The target is a bacterial molybdopterin synthase sulfur carrier subunit.

Target sequence: MVKVKIPHFLRSKGEQEIELEATDIRELIEKLEERIHGVKSIIYDEKGDLNPFINIFVNDEDIRFLEGLDTKLKDGDKILIMPAIAGGDEN

Starting minibinder: DPPLSKEEIEEIKRRMREYMEKAKIIGDRDLLILLEGMLNAGKITRAMISILNFISNYLKKELKEMAQ

Backbone model:
Amino acid sequence: MVKVKIPHFLRSKGEQEIELEATDIRELIEKLEERIHGVKSIIYDEKGDLNPFINIFVNDEDIRFLEGLDTKLKDGDKILIMPAIAGGDEN
Amino acid sequence: DPPLSKEEIEEIKRRMREYMEKAKIIGDRDLLILLEGMLNAGKITRAMISILNFISNYLKKELKEMAQ
């Protein structure tokens, strides 16, 4: 089981923390979509990559510095999903 | 999908600004951060429409609960 903390605007009710079984971030997002319809449209861009406006951390490390969406998860891992702070410039 | 027209881009920006105002009313700082990031990104994309549709449903529910 992993614990996933999400911003208020992603959940429909109750606690901002969800417990899920998942072996990597991709599976985590699939399980999250089952609980929160439409969450994939926030997390993934058109290409199926992580949306640049969203950060995902595993135990306080940004998955972009790990294996990205293929980052493996283990029991007791803590995942944080939150908006990224605006950078200002265009790509 | 075809590229966004000027009219589509301006409508997307208009929705972002509208939703930012509603996010201020309900006090959702994370949502404000998301919307500001999208508006200031320099390029408006079709994927942002899906995000705005999701956010629209969230805001509708939150504002209804406040009006009780």
């Amino acid at each position: 089981m992993v614990k996933v903390k999400i911003p208020h605007f992603l959940r429909s009710k109750g606690e901002q923390e969800i417990e899920l079984e998942a072996t990597d971030i991709r599976e985590l997002i699939e399980k999250l979509e089952e609980r929160i319809h439409g969450v994939k449209s926030i997390i993934y861009d058109e290409k199926g990559d992580l949306n640049p406006f969203i950060n995902i951390f595993v135990n306080d490390e940004d998955i972009r510095f790990l294996e990205g969406l293929d980052t493996k998860l283990k029991d007791g891992d803590k995942i944080l999903i939150m908006p990224a702070i605006a950078g200002g410039d265009e790509n | 999908d075809p590229p966004l027209s000027k009219e589509e881009i301006e409508e997307i920006k208009r929705r972002m600004r509208e939703y930012m105002e509603k996010a201020k009313i309900i006090g959702d700082r994370d949502l404000l951060i998301l919307l500001e990031g999208m508006l200031n990104a320099g390029k408006i994309t079709r994927a942002m429409i899906s995000i705005l549709n999701f956010i629209s449903n969230y805001l509708k529910k939150e504002l209804k609960e406040m009006a009780q």

All structures and outcomes here reflect a computed picture of the interface, and none was measured at the bench.

The first mutant combined G37W in the binder's helix 2 with T45Y in the following loop. Gly37 had grazed the target's Phe53, and Thr45 its Glu46. Our model suggested that the pair severely hindered recognition of the target. The binder could not be placed reliably, so contacts offered no explanation, though either ring may have been too bulky. The starting design remained the template, the best design so far and the base for further edits.

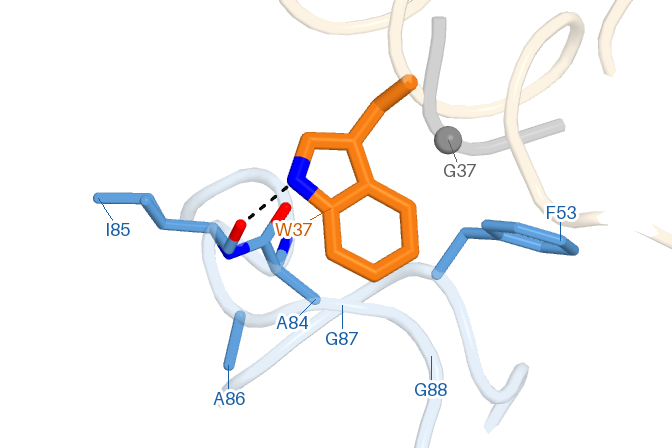
G37W near the target's Phe53 and Ile85, with the old side chain gray, the new one orange and target residues blue. In every panel, a dashed line is a polar contact in that particular model; a bond that most other predictions lack is treated as absent in the text.

Next came D1S, at the binder's N-terminus, and A47S, in helix 3. Asp1 had no lasting partner, while Ala47 lay against the target's Glu46 and made a backbone hydrogen bond to it. Judged against the template, the pair conferred improved predicted binding. Ser47 kept that bond and met the target's Asp45, while Ser1 brushed Glu46. A small polar residue and one less negative charge may both have suited this acidic patch. This mutant became the template.

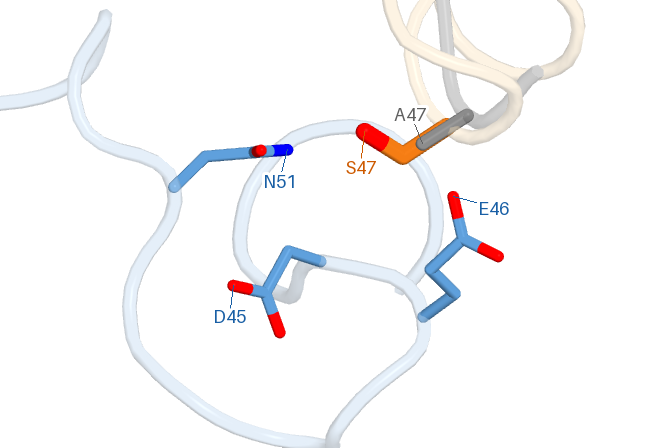
A47S beside the target's Asp45, Glu46 and Asn51.

I55L and Y58F changed helix 3, where Ile55 touched the target's Phe9 and Tyr58 its His8, Phe9 and Ser12. Against the template, the mutant was predicted to be about equivalent. Both new residues kept the old partners. The binder's Glu62 gained a hydrogen bond to His8, but its Leu34 lost the target's Pro83, so gains and losses may have cancelled. Neither edit was kept.

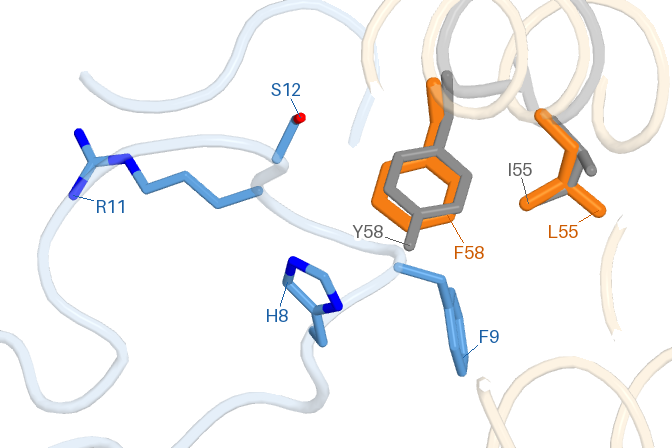
Y58F and I55L with the target's His8, Phe9 and Ser12.

In helix 2, D30E and I33F replaced an aspartate resting on the target's Pro7, Phe9 and Pro83 and an isoleucine touching its Pro83 and Ile85. Modeling suggested that the binder lost affinity. Glu30 hydrogen-bonded to the target's His8 backbone, but Phe33 found no consistent partner and neither residue reached Pro83. Uncovering that nonpolar ring was a plausible cost, and the template stood.

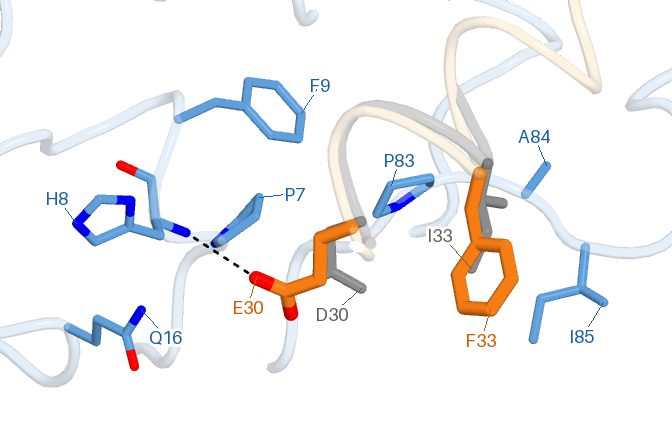
D30E and I33F near the target's Pro7, Phe9, Pro83 and Ile85.

I51V and I55L altered helix 3 residues that touched the target's Ile42 and Phe9, respectively. All told, the mutant was predicted to bind much as the template did. Val51 kept Ile42 and added the target's Phe53, Leu55 kept Phe9, and the binder's Ala41 lost Phe53. These greasy sites seemed to tolerate modest changes of shape. The edits were set aside.

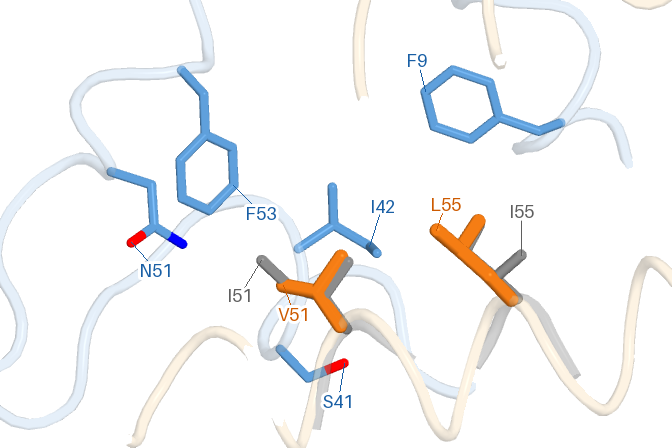
I51V and I55L with the target's Phe9, Ile42 and Phe53.

Helix 2 was then altered by L34F and A41S. Leu34 had touched the target's Phe9, Phe53 and Pro83, and Ala41 only Phe53. The binder's modelled grip was thereby tightened. Phe34 held the leucine's partners and also reached the target's Ile42 and Ile54, while Ser41 stayed on Phe53. The ring probably filled this hydrophobic hollow better, although its effect was not separated from the serine's. The binder's Ile55 lost contact with Phe9. The mutant took over as template.

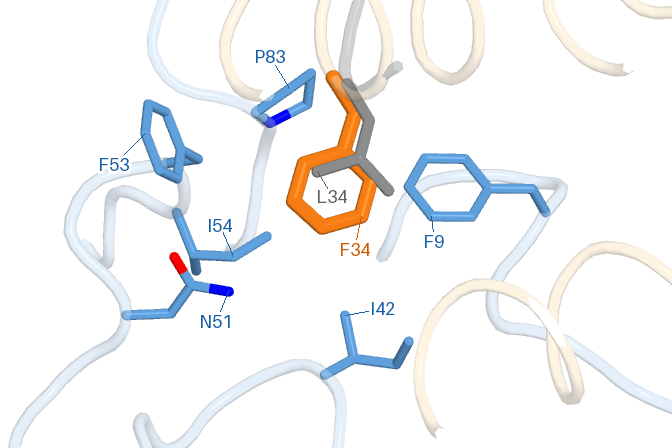
L34F among the target's Phe9, Ile42, Phe53, Ile54 and Pro83.

Two loop edits followed, D28E and T45Y. Asp28 had lightly touched the target's His8 and Phe9, and Thr45 its Glu46. Our model suggested that they greatly hindered recognition. Glu28 hydrogen-bonded to His8 and Tyr45 met the target's Phe53, but the binder's Asp30 and Ile33 both left the target's Pro83. The new contacts apparently came at the price of helix 2's seating. Both edits were dropped.

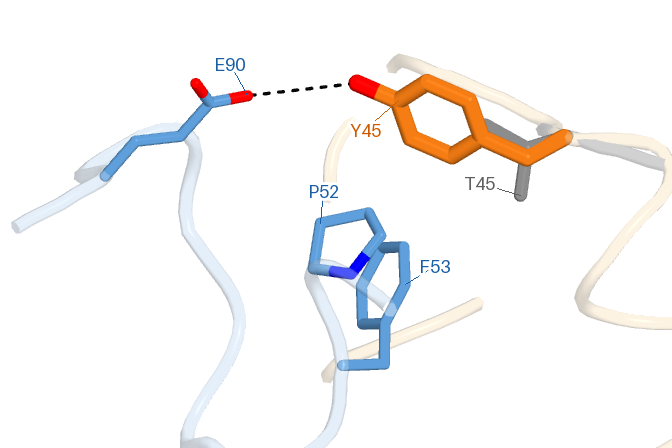
T45Y near the target's Pro52 and Phe53, with the old binder laid onto the new pose.

D30E returned alongside L31K in helix 2. Asp30 lay against the target's Pro7, Phe9 and Pro83, and Leu31 against Phe9. Judged against the template, the pair conferred sharply diminished predicted binding. No dependable docking emerged. Replacing leucine with a charged side chain beside Phe9 may have been costly, but D30E could have shared the blame. The template was unchanged.

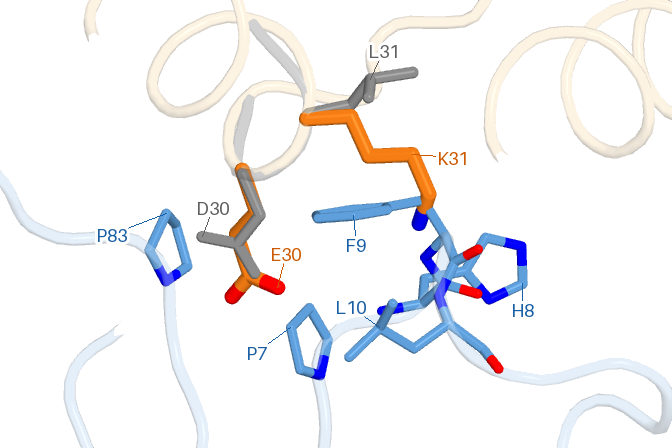
D30E and L31K near the target's Pro7, Phe9 and Pro83, with the mutant laid onto the earlier design's pose.

D30F and I33T revisited the helix 2 residues flanking the target's Pro83, of which Asp30 also touched Pro7 and Phe9, and Ile33 also Ile85. Relative to the template, predicted binding was far weaker. Phe30 kept the aspartate's partners, while Thr33 kept Pro83 but lost Ile85. That small loss hardly explained so large a drop. Neither edit was carried forward.

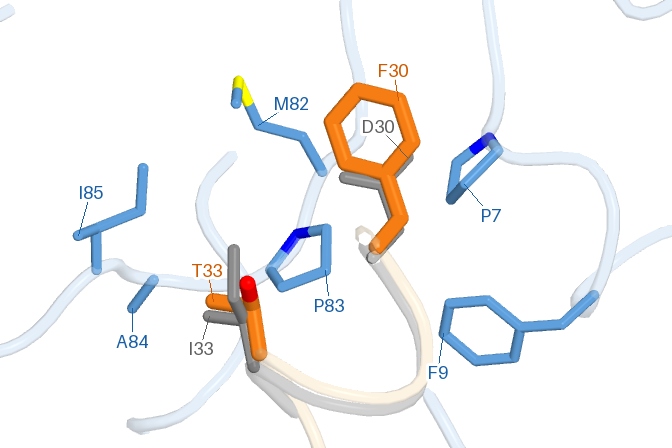
D30F and I33T with the target's Pro7, Phe9, Pro83 and Ile85.

S47Y and F54Y put tyrosines into helix 3. Ser47 sat at the target's Glu46, and Phe54 against its Leu10, Ile36, Gly38 and Ile42. Modeling suggested that the binder roughly retained its affinity. Tyr47 spread over the target's Ser41, Tyr44, Asp45 and Glu46, hydrogen-bonding to the Ser41 backbone. Tyr54 bonded to the Leu10 backbone but lost Ile36. The new bonds may only have repaid the cost of taking polar groups out of water, and the template stayed.

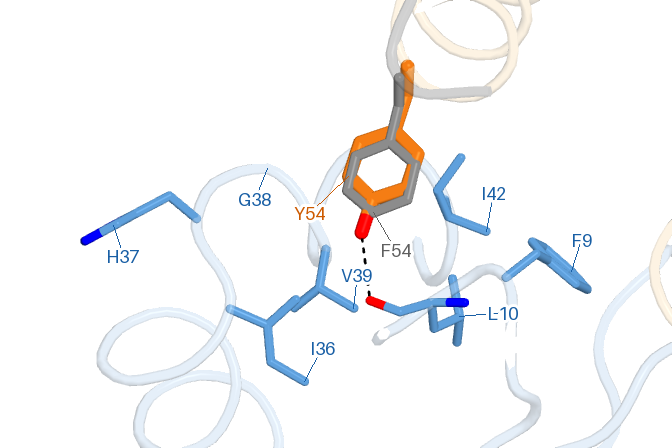
F54Y with the target's Leu10, Ile36, Gly38 and Ile42.

D28E was then paired with L31F. The loop residue Asp28 skimmed the target's His8 and Phe9, and Leu31 in helix 2 leaned on Phe9. All told, the mutant was expected to bind far more weakly. Its position on the target was uncertain, leaving the cause open, though larger side chains may have crowded Phe9. It was discarded.

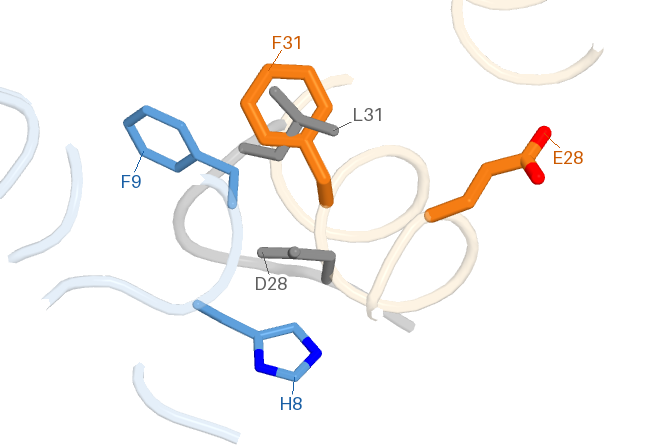
L31F and D28E beside the target's His8 and Phe9.

The binder was next altered by F34Y in helix 2 and S50E in helix 3. Phe34 filled the hollow between the target's Phe9 and Phe53, and Ser50 just reached the target's Ser41. The predicted grip was thereby loosened. Tyr34 kept the ring's partners and hydrogen-bonded to the target's Asn51, while Glu50 bonded to Ser41. Burying a hydroxyl or bringing a charge to the interface may have cost more than these bonds returned. The template was retained.

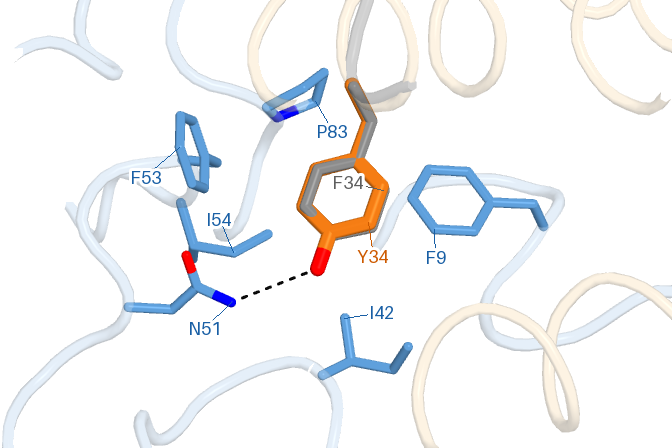
F34Y among the target's Phe9, Asn51, Phe53 and Pro83.

I55L and Y58F were tried again in helix 3, now on the template carrying Phe34 and Ser41. Here Ile55 had no regular partner, and Tyr58 touched the target's His8 and Phe9. Our model suggested that the pair enhanced recognition. Leu55 restored contact with Phe9, and Phe58 added the target's Ser12. The binder's Lys61 also met Ser12, and its Glu62 hydrogen-bonded to His8. The previously neutral pair may have helped because there was now a gap beside Phe9 to fill. This became the template.

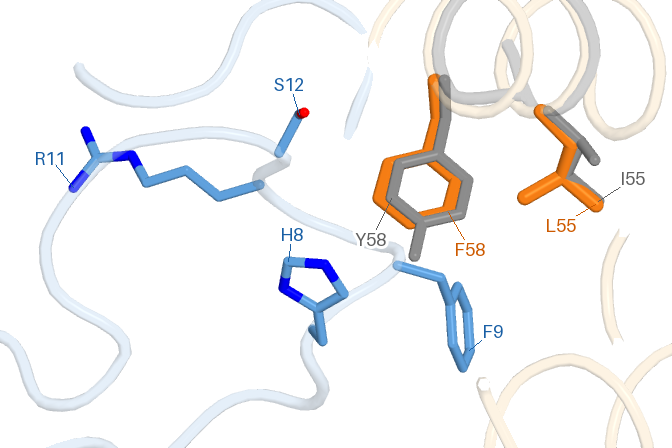
Y58F and I55L against the target's His8, Phe9 and Ser12.

T45R and F54E changed the loop threonine near the target's Glu46 and the helix 3 ring against its Leu10, Ile36, Gly38 and Ile42. Judged against the template, they conferred much poorer predicted binding. Glu54 kept only Gly38, Arg45 made just glancing contacts, and the binder's backbone hydrogen bonds to Glu46 disappeared. A carboxylate was probably a poor substitute for a ring on that nonpolar patch. Neither edit was adopted.

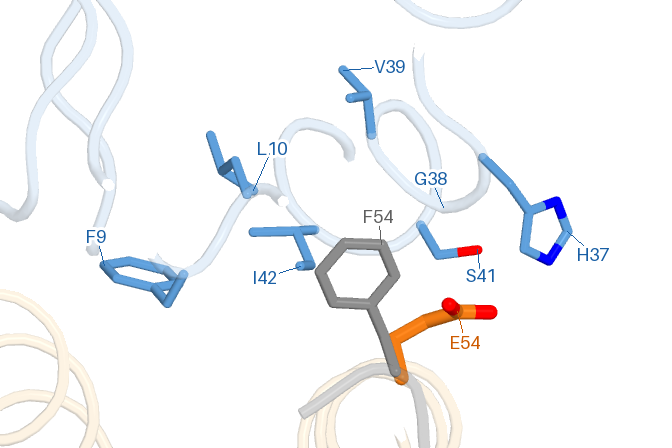
F54E with the target's Leu10, Gly38 and Ile42.

L31Y in helix 2 came with S47Y in helix 3. Leu31 touched the target's Phe9, and Ser47 made a backbone hydrogen bond to its Glu46. Compared with the template, modelled binding was far weaker. Tyr31 still met Phe9 and Tyr47 bonded to the backbone of the target's Ser41 and Tyr44, but the backbone bonds to Glu46 were lost. Since S47Y had been tolerated in another pairing, suspicion fell more on the bulk of Tyr31. The template held.

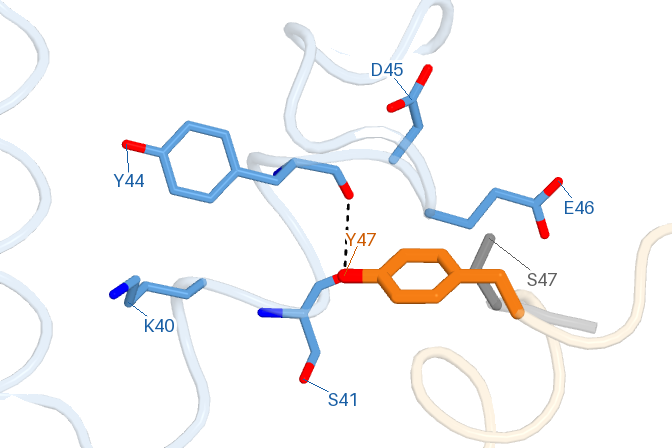
S47Y beside the target's Ser41, Tyr44, Asp45 and Glu46.

T45Y was then combined with F58L. Thr45 in the loop grazed the target's Glu46, and Phe58 in helix 3 covered its His8, Phe9 and Ser12. Modeling suggested that the binder lost much of its affinity. Leu58 kept only Ser12, Tyr45 met the target's Phe53, and the backbone bonds to Glu46 vanished. Either edit could have been responsible, and both were dropped.

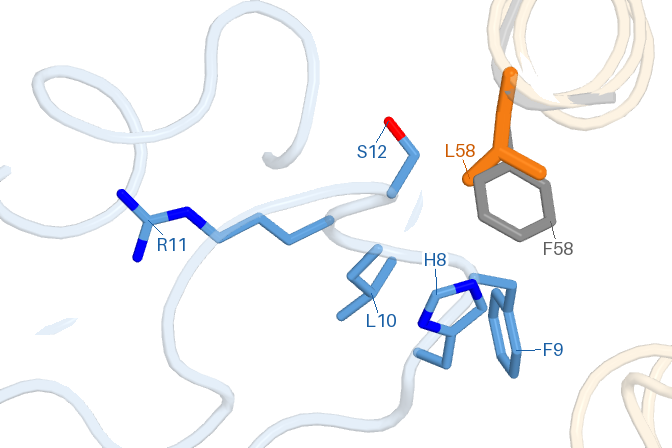
F58L with the target's His8, Phe9 and Ser12.

F58L was also paired with E62V in helix 3. Phe58 lay across the target's His8, Phe9 and Ser12, and Glu62 hydrogen-bonded to His8 and Ser12. All told, the mutant was predicted to bind much more weakly. Leu58 reached only Phe9, Val62 had no stable partner, and the binder's Glu65 lost its salt bridge to the target's Lys13. Leucine seemed too small to span this loop, and valine could not replace the hydrogen bonds. The template stayed.

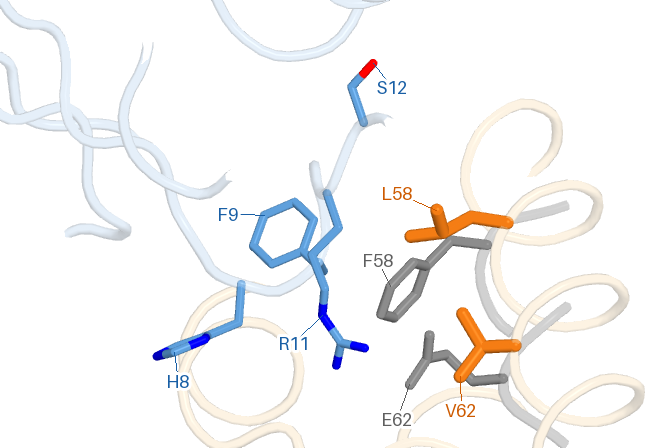
F58L and E62V near the target's His8, Phe9 and Ser12.

The best design carried D1S, L34F, A41S, A47S, I55L and Y58F. It was predicted to bind far better than the starting design, with a confidently modelled interface.

Final sequence: SPPLSKEEIEEIKRRMREYMEKAKIIGDRDLLIFLEGMLNSGKITRSMISILNFLSNFLKKELKEMAQ

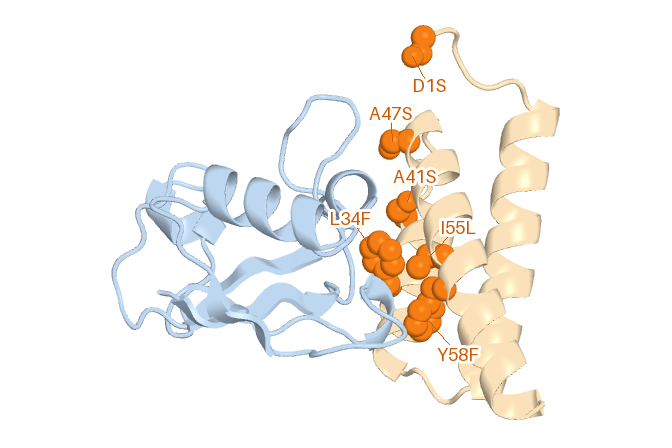
The final complex, with the target pale blue, the binder pale orange and side chains that differ from the start as orange spheres.

The predictions favored a binder that covered the target's hydrophobic face around Phe9, Ile42, Phe53 and Pro83, though edits came in pairs and individual preferences remain inferences. On the binder, that meant phenylalanine at 34, aromatic rings at 54 and 58, and aliphatic side chains at 31, 33, 51 and 55, with Asp30 and Ile33 against the target's Pro83. At the rim, they favored the binder's Arg46 and Ser47 making backbone hydrogen bonds to the target's Glu46, its Glu62 bonding to His8 and Ser12, and its Glu65 pairing with Lys13. They disfavored mutants with a charge at binder position 31 or 54, a ring at 31, large residues at 37 or 45, leucine at 58, or the replacements tried at 28, 30 and 33. Extra hydrogen bonds did not reliably help, especially when nonpolar contacts were lost.